User: The target is dihydrofolate reductase from Agromyces sp. Leaf222: MGLVWAEAEGGVIGRDGGMPWHVPEDLAHFKAVTLGAPVVMGRKTWDSLNPRFRPLPGRRNVVVTRQAGWAVEGADAAASVDEALALVGDVDRVWVIGGSELFGSTLALADRLEVTELRHADGAFRPADGDVLAPPVGPEFEPTRGDEHTSASGIRYRFVTYRRP

The starting nanobody, numbered sequentially, is: EVQLVESGGGLVQTGGSLRLSCTASGSIFSRRAMGWYRQVPGTQYELVAGILSGGSAFYEDSVKGRFTISRDNAKNTLYLQMNSLKPEDTGMYYCAGYGLLGLPSSWGQGTQVTVSS

Modelled complex:
């Protein structure tokens, strides 16, 4: 199981149901990491997607929700992470793609984290009240940090892979 | 939820100009990055331009130097000034904020831009 997210300073992964940034290079990286594997997300993450862009193409979409009777075209529903894993079966890789509650509850099960670190001078990239945060990544994970790049919007980004030794 | 209403489209000759507007309901507009997307029916949606909450703008290469994105947070309004329009700019234009995966949120009905040769 792997987890994948992008975070700004202080671990910010969401604000008011959306993102204060847009990084096309991170979207391309997200696709490259997840394509061909099942993706597991919370209902909030699913609902944040424009219907024209969901389900995420080329990936089995699984939505974890406790809402009874929840069903949509293009996604499998699961009542828990354990149920979601049972649905996808014996596969090489499963990616948890958000949100913060799922990241927190699955971090202990993960053997790989794909984290994009974002920086920008704009104050919107620093934590604000009510922000959604990434789970703390402990010393049980060893990081490999890629080179820093700059997007067209001036956002600096770096891909970091965390693995359990 | 947030409602978005796009307007300002129309029919214009090659080399002409249009100014699109997008009005958002609700108070969260000023805290989001916003963008303009376009589509010719039967094709994929294309990001045209985006703007961060602090005002930093970015553009798709094909429109850079011709289009200018701006925002008025006091009026919850996003603008796209389109100059030197070309027939390939023809399409339905939508505005959106960015959702939790950095993909566009739901948008409105769109506004049609048609550039004649």
């Amino acid at each position: 199981m792997g987890l994948v997210w992008a975070e700004a300073e202080g671990g910010v992964i969401g604000r008011d149901g959306g993102m204060p940034w847009h990084v096309p290079e991170d979207l391309a990286h997200f696709k490259a990491v997840t394509l061909g594997a099942p993706v597991v997300m919370g209902r909030k993450t699913w609902d944040s997607l424009n219907p024209r862009f969901r389900p995420l193409p080329g990936r089995r979409n699984v939505v974890v929700t406790r809402q009874a009777g929840w069903a949509v075209e293009g996604a499998d529903a699961a009542a828990s992470v354990d149920e979601a894993l049972a649905l996808v079966g014996d596969v090489d890789r499963v990616w948890v793609i958000g949100g913060s509650e799922l990241f927190g509850s699955t971090l202990a099960l993960a053997d790989r984290l794909e984290v994009t670190e974002l920086r920008h001078a704009d104050g919107a990239f620093r934590p604000a009240d009510g922000d959604v945060l990434a789970p703390p990544v402990g010393p049980e994970f060893e990081p490999t940090r890629g080179d820093e790049h700059t997007s067209a919007s001036g956002i600096r980004y770096r891909f970091v892979t965390y693995r359990r030794p | 939820e947030v409602q978005l209403v796009e307007s300002g489209g129309g029919l214009v000759q090659t080399g002409g100009s249009l100014r699109l507007s997008c009005t958002a309901s609700g108070s969260i507009f000023s805290r989001r990055a916003m963008g303009w997307y376009r589509q010719v029916p039967g094709t994929q949606y294309e990001l045209v331009a985006g703007i961060l909450s602090g005002g930093s703008a970015f553009y798709e290469d094909s429109v850079k130097g011709r289009f200018t994105i701006s925002r008025d947070n006091a009026k919850n309004t996003l603008y796209l000034q389109m100059n030197s329009l070309k027939p390939e700019d023809t399409g339905m234009y939508y505005c959106a904020g960015y959702g939790l995966l950095g993909l566009p949120s739901s948008w409105g009905q769109g506004t049609q831009v048609t550039v004649s040769s």

All structures and outcomes here are computed, not measured.

True or false: Y98S/G99L would outperform the starting design.

Reply: False, it is predicted to bind far worse, so the start remains the incumbent. In CDR3, Y98 makes a backbone hydrogen bond with target M19 and rests against target H22, while G99 grazes target G17, G18, M19 and S48. The variant has no reliable pose. Leucine may not fit where glycine sits, but neither mutation is isolated.

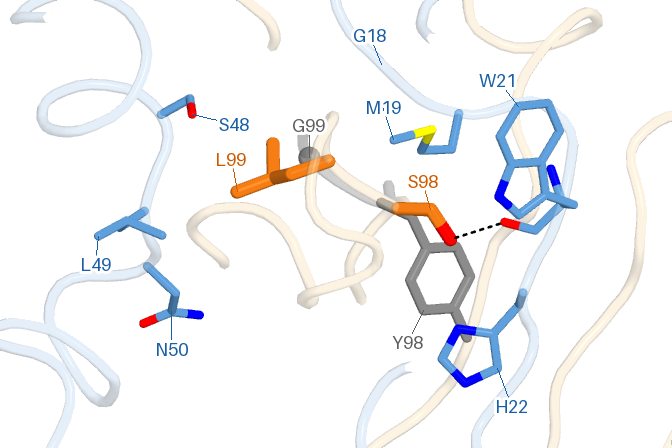
Y98S/G99L near target M19, H22 and S48, with old side chains gray, new ones orange and target residues blue. Dashes in these pictures mark polar contacts in a single prediction; some don't hold up in repeat predictions, and the text doesn't count them.

User: Characterise the binding outcome of P104H.

Reply: Predicted binding is greatly impaired. CDR3's P104 lies against target F53 and shares a backbone hydrogen bond with target N50. Histidine leaves the pose uncertain, perhaps because proline's rigid ring shapes the loop for both contacts.

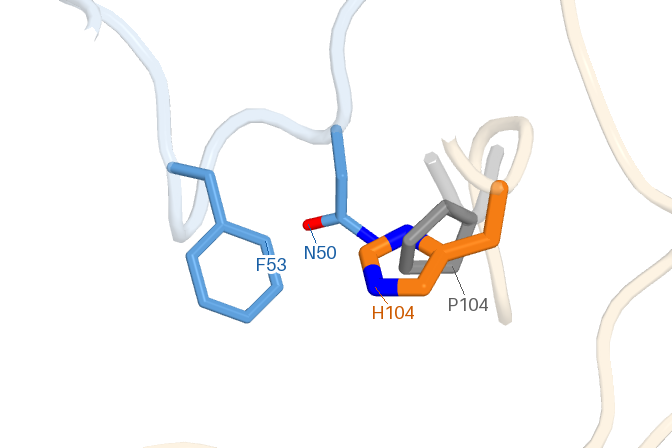
P104H beside target N50 and F53.

User: If L100F were made, would binding suffer?

Reply: Yes, it is predicted to suffer. CDR3's L100 touches target G17, G18 and S48, and its backbone hydrogen-bonds to that serine. Phenylalanine meets target T45 and I97 instead. Binder L101 trades target T45 and L49 for F30, and binder L103 also loses L49, suggesting that the ring displaces its neighbours.

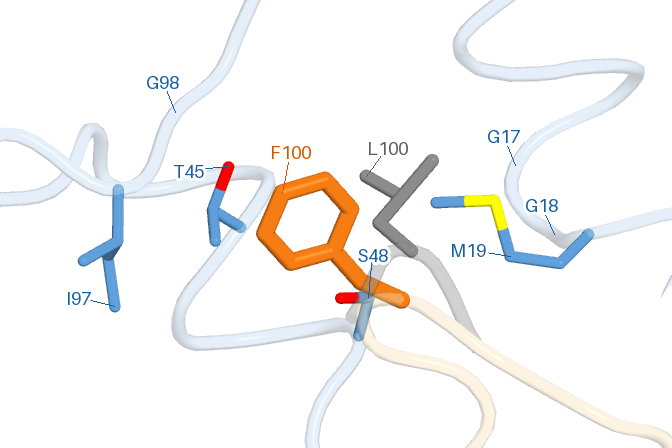
L100F among target G17, G18, T45, S48 and I97.

User: Does G102L/L103I favour or disfavour binding?

Reply: It strongly disfavours predicted binding. In CDR3, G102 lightly touches target M19, H22 and L27, while L103 makes hydrophobic contact with target L27 and L49. The variant cannot be placed with confidence. Added bulk or altered branching could be responsible.

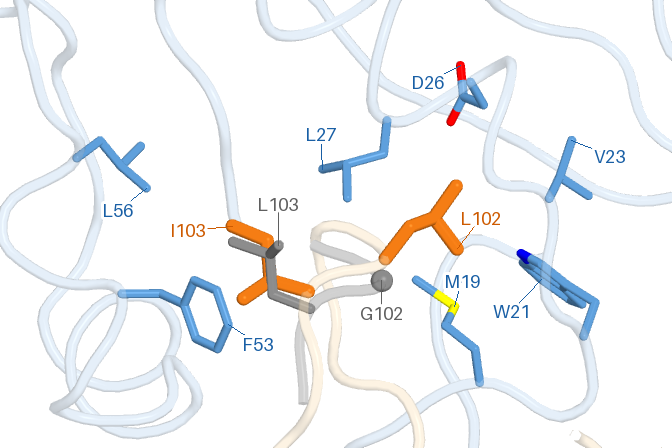
G102L/L103I near target M19, L27 and F53.

User: True or false: A33M/F58S would outperform the incumbent.

Reply: False, it is expected to underperform. CDR1's A33 sits against target P20 and W21, whereas methionine meets W21 and H22. CDR2's F58 covers target H22 and S153, and serine keeps only S153. Binder L52 also loses target I155. CDR3 gains contact with target M19 and F30, apparently too little to compensate.

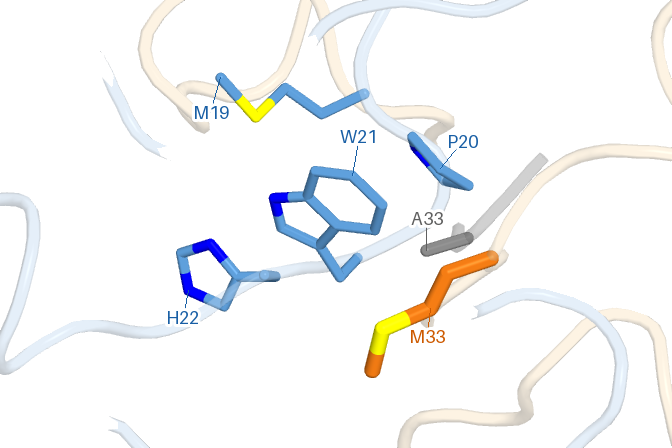
A33M beside target P20, W21 and H22.

User: Characterise the outcome of Y98R.

Reply: Modelled binding is essentially unchanged, so the incumbent stays. Arginine keeps the backbone bond to target M19, lies along M19 and H22, and hydrogen-bonds to H22. Its long side chain seems able to replace the ring's packing.

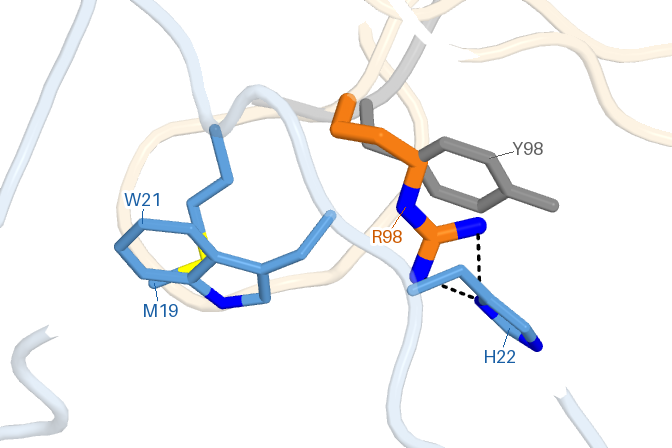
Y98R beside target M19, W21 and H22.

User: Would binding suffer with R31M/P104I?

Reply: Yes, predicted binding suffers badly, with no dependable pose. CDR1's R31 forms a salt bridge with target D16, though it also lies against the like-charged target R15. Methionine cannot form that bridge, and isoleucine removes the proline that meets target F53. Either loss could matter.

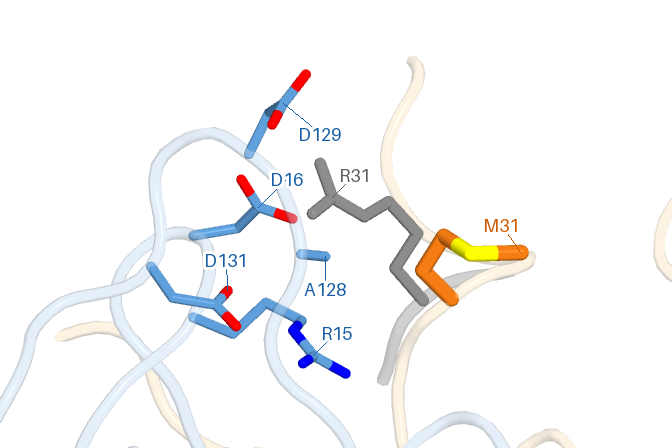
R31M, overlaid on the earlier design's pose, near target R15, D16 and D131.

User: Comment on whether G102V favours binding.

Reply: It heavily disfavours computed binding, and no clear pose emerges. The glycine skims target M19, H22 and L27, so there may be no room for valine, or the loop may need a backbone shape that glycine adopts more easily.

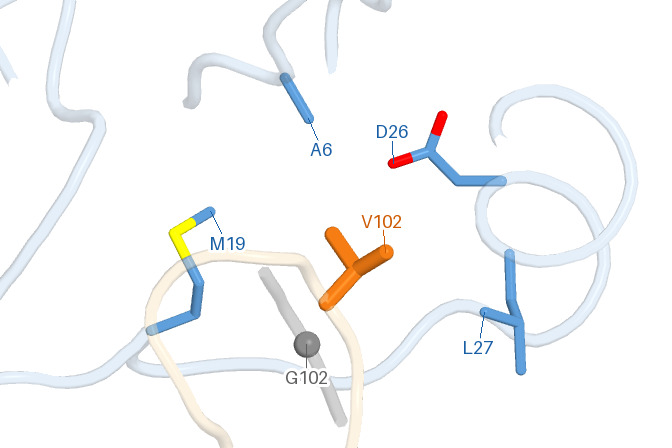
G102V near target M19, D26 and L27.

User: True or false: R32K would beat the incumbent.

Reply: False, the two roughly tie in predicted binding, and R32 stays. At this CDR1 position, both long, positive side chains donate a hydrogen bond to the backbone of target D16.

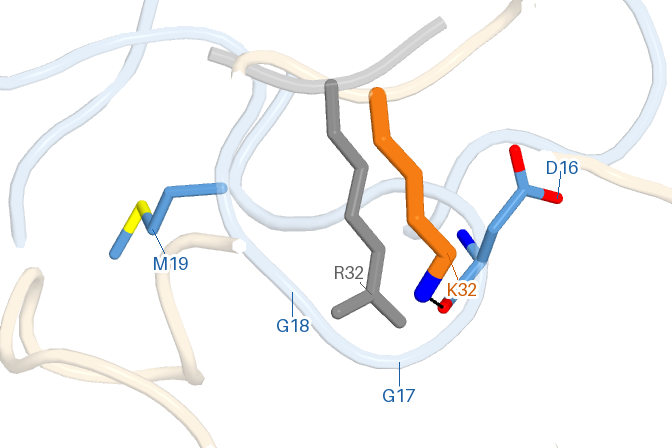
R32K beside target D16 and G17.

User: Characterise the outcome of S53H/L100I.

Reply: Predicted binding is about the same, and neither mutation is kept. CDR2's S53 only brushes target A124, and histidine finds no lasting contact. I100 meets target T45 and S48 but gives up leucine's contacts with G17 and G18 and its hydrogen bond. Binder P104 also loses its bond to target N50. The contacts do not explain why these losses cost so little.

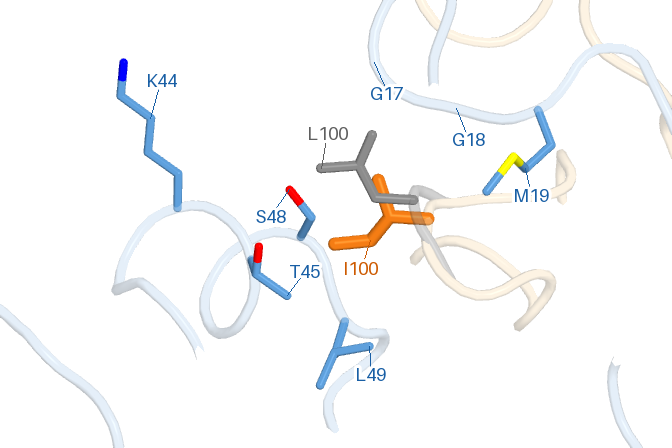
L100I among target G17, G18, T45 and S48.

User: If A33M/S106M were made, would binding suffer?

Reply: Yes, it is expected to suffer, and the pose is uncertain. A33 sits on target P20 and W21, while CDR3's S106 scarcely reaches target N50 and P51. Both steps containing A33M fare worse, hinting at limited room, but neither isolates it.

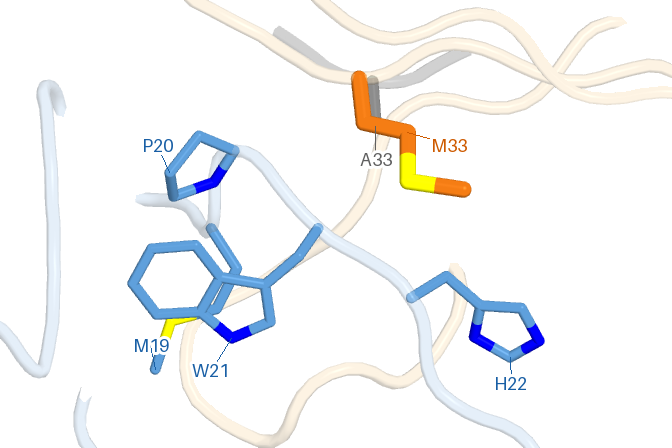
A33M near target M19, P20 and W21.

User: Does R32Y favour or disfavour binding?

Reply: It sharply disfavours predicted binding, leaving no trustworthy pose. Arginine and lysine both reach the backbone of target D16, and a rigid aromatic ring may not fit where those flexible chains do.

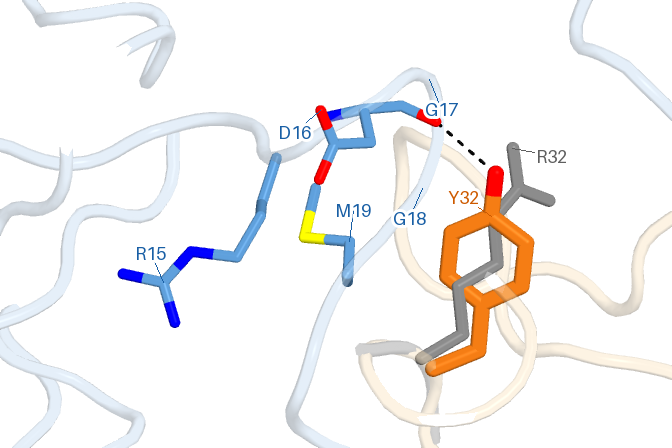
R32Y near target R15, D16 and G18.

User: True or false: G54Y/G99F would outperform the incumbent.

Reply: False, its modelled binding is far worse. CDR2's G54 makes a backbone hydrogen bond to target D122, and G99 lies by target G17 to M19 and S48. Large rings could crowd either site, but without a reliable pose the cause stays open.

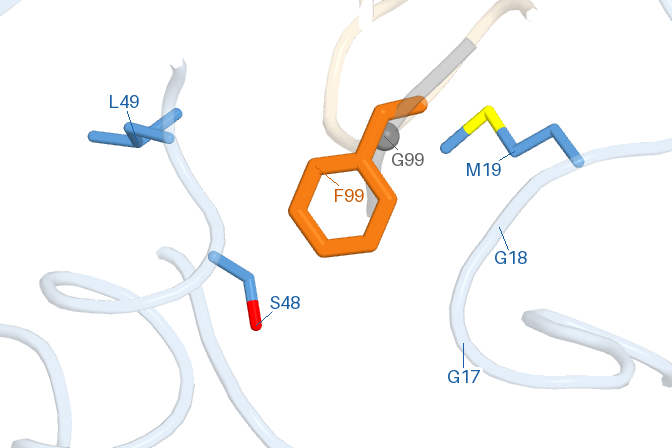
G99F near target G18, M19 and S48.

User: Characterise the outcome of G99E/L100D.

Reply: Predicted binding is severely impaired, and the pose is unresolved. Two negative charges enter the stretch of CDR3 that nestles against target G17, G18 and S48. Burying carboxylates there is probably costly, as is losing leucine's packing.

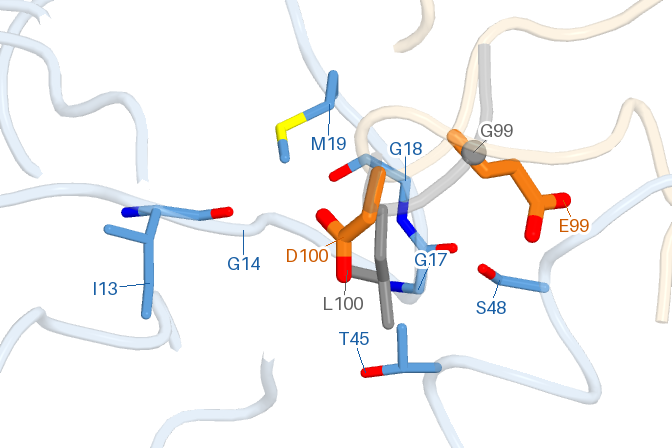
G99E/L100D, overlaid on the earlier design's pose, near target G17, G18, T45 and S48.

User: Would binding suffer with I28T/L52S?

Reply: No, predicted binding improves, and this becomes the incumbent. In CDR1, I28 merely touches target D16, while threonine keeps that contact and adds a hydrogen bond, which suits a carboxylate. In CDR2, L52 rests on target W21 and I155, whereas serine meets target F125 and hydrogen-bonds to the backbone of target H22.

Elsewhere, binder R31 gains a salt bridge with target D131, S56 a hydrogen bond to target H120, and F58 a contact with target P24, while framework L47 loses target H22. The smaller side chains may let the loops settle closer, though the credit belongs to the pair.

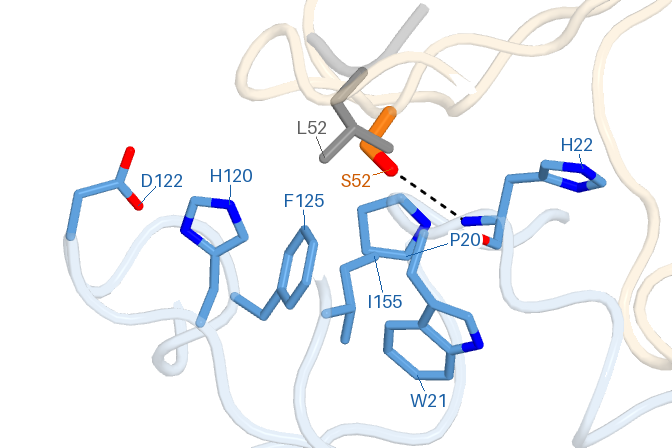
L52S among target W21, H22, F125 and I155.

User: Comment on whether Y98F favours binding.

Reply: It favours predicted binding and joins I28T/L52S in the incumbent. Before this step, Y98 hydrogen-bonds to target H22. Phenylalanine loses that bond but keeps the packing against H22 and the backbone bond with target M19. Binder L47 regains target H22, and binder R32 now leans on target D16. The hydroxyl appears dispensable, and removing it may ease nearby packing.

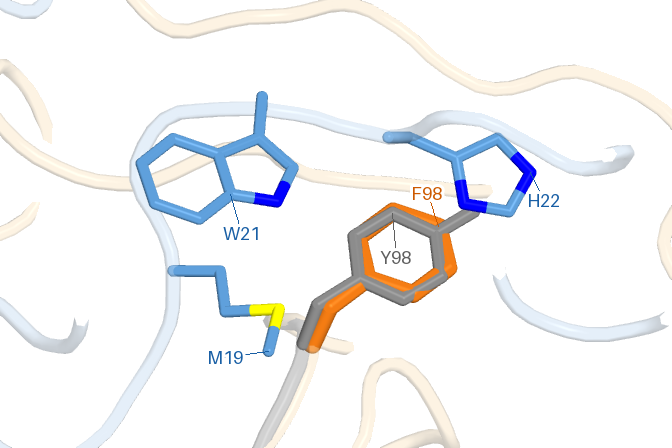
Y98F beside target M19, W21 and H22.

User: True or false: R32L would outperform the incumbent.

Reply: False, they are predicted to bind about equally, so R32 stays. Leucine exchanges arginine's contact with target D16 for contacts with target R15, G18 and M19, suggesting that positive charge is optional here.

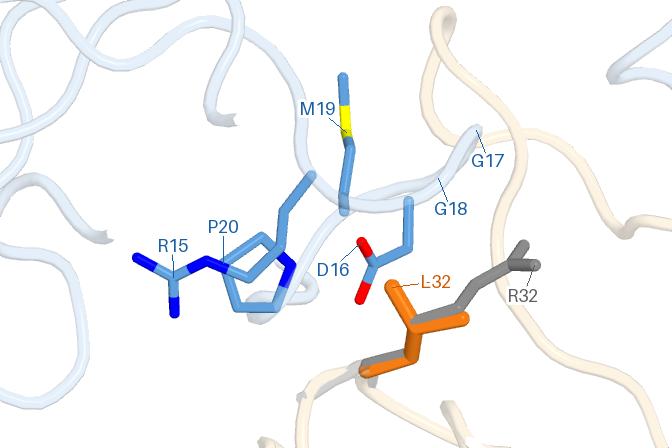
R32L among target R15, D16, G18 and M19.

User: Which design is best overall?

Reply: I28T/L52S/Y98F is predicted to bind far better than the start, with moderate confidence in its modelled interface: EVQLVESGGGLVQTGGSLRLSCTASGSTFSRRAMGWYRQVPGTQYELVAGISSGGSAFYEDSVKGRFTISRDNAKNTLYLQMNSLKPEDTGMYYCAGFGLLGLPSSWGQGTQVTVSS

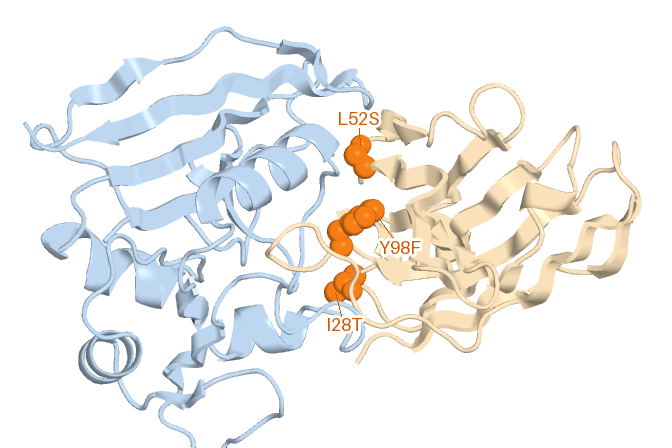
The final complex, with the target pale blue, the binder pale orange and the I28T/L52S/Y98F side chains as orange spheres.

User: What does this target want from a binder?

Reply: The predictions favour a hydrophobic CDR3. Binder L100 fits against target G17, G18, T45 and S48, L101 against target F30, T45, L49 and I97, and L103 against target L27. Binder P104 and framework Y45 and W107 gather around target F53. At binder position 98, phenylalanine does best, covering target H22 while its backbone bonds to M19.

Around that core, they favour small polar residues at binder positions 28 and 52, taken together. The best design also keeps R31 facing target D16 and D131, A33 on target P20 and W21, and F58 against target H22, P24 and S153. Binder position 32 accepts arginine, lysine or leucine.

They disfavour tyrosine at binder position 32, phenylalanine at 100, and the replacements tried for G102 and P104. Bulk at 33 or 99 and acidic residues at 99 and 100 also look unfavourable, though that evidence comes only from paired mutations.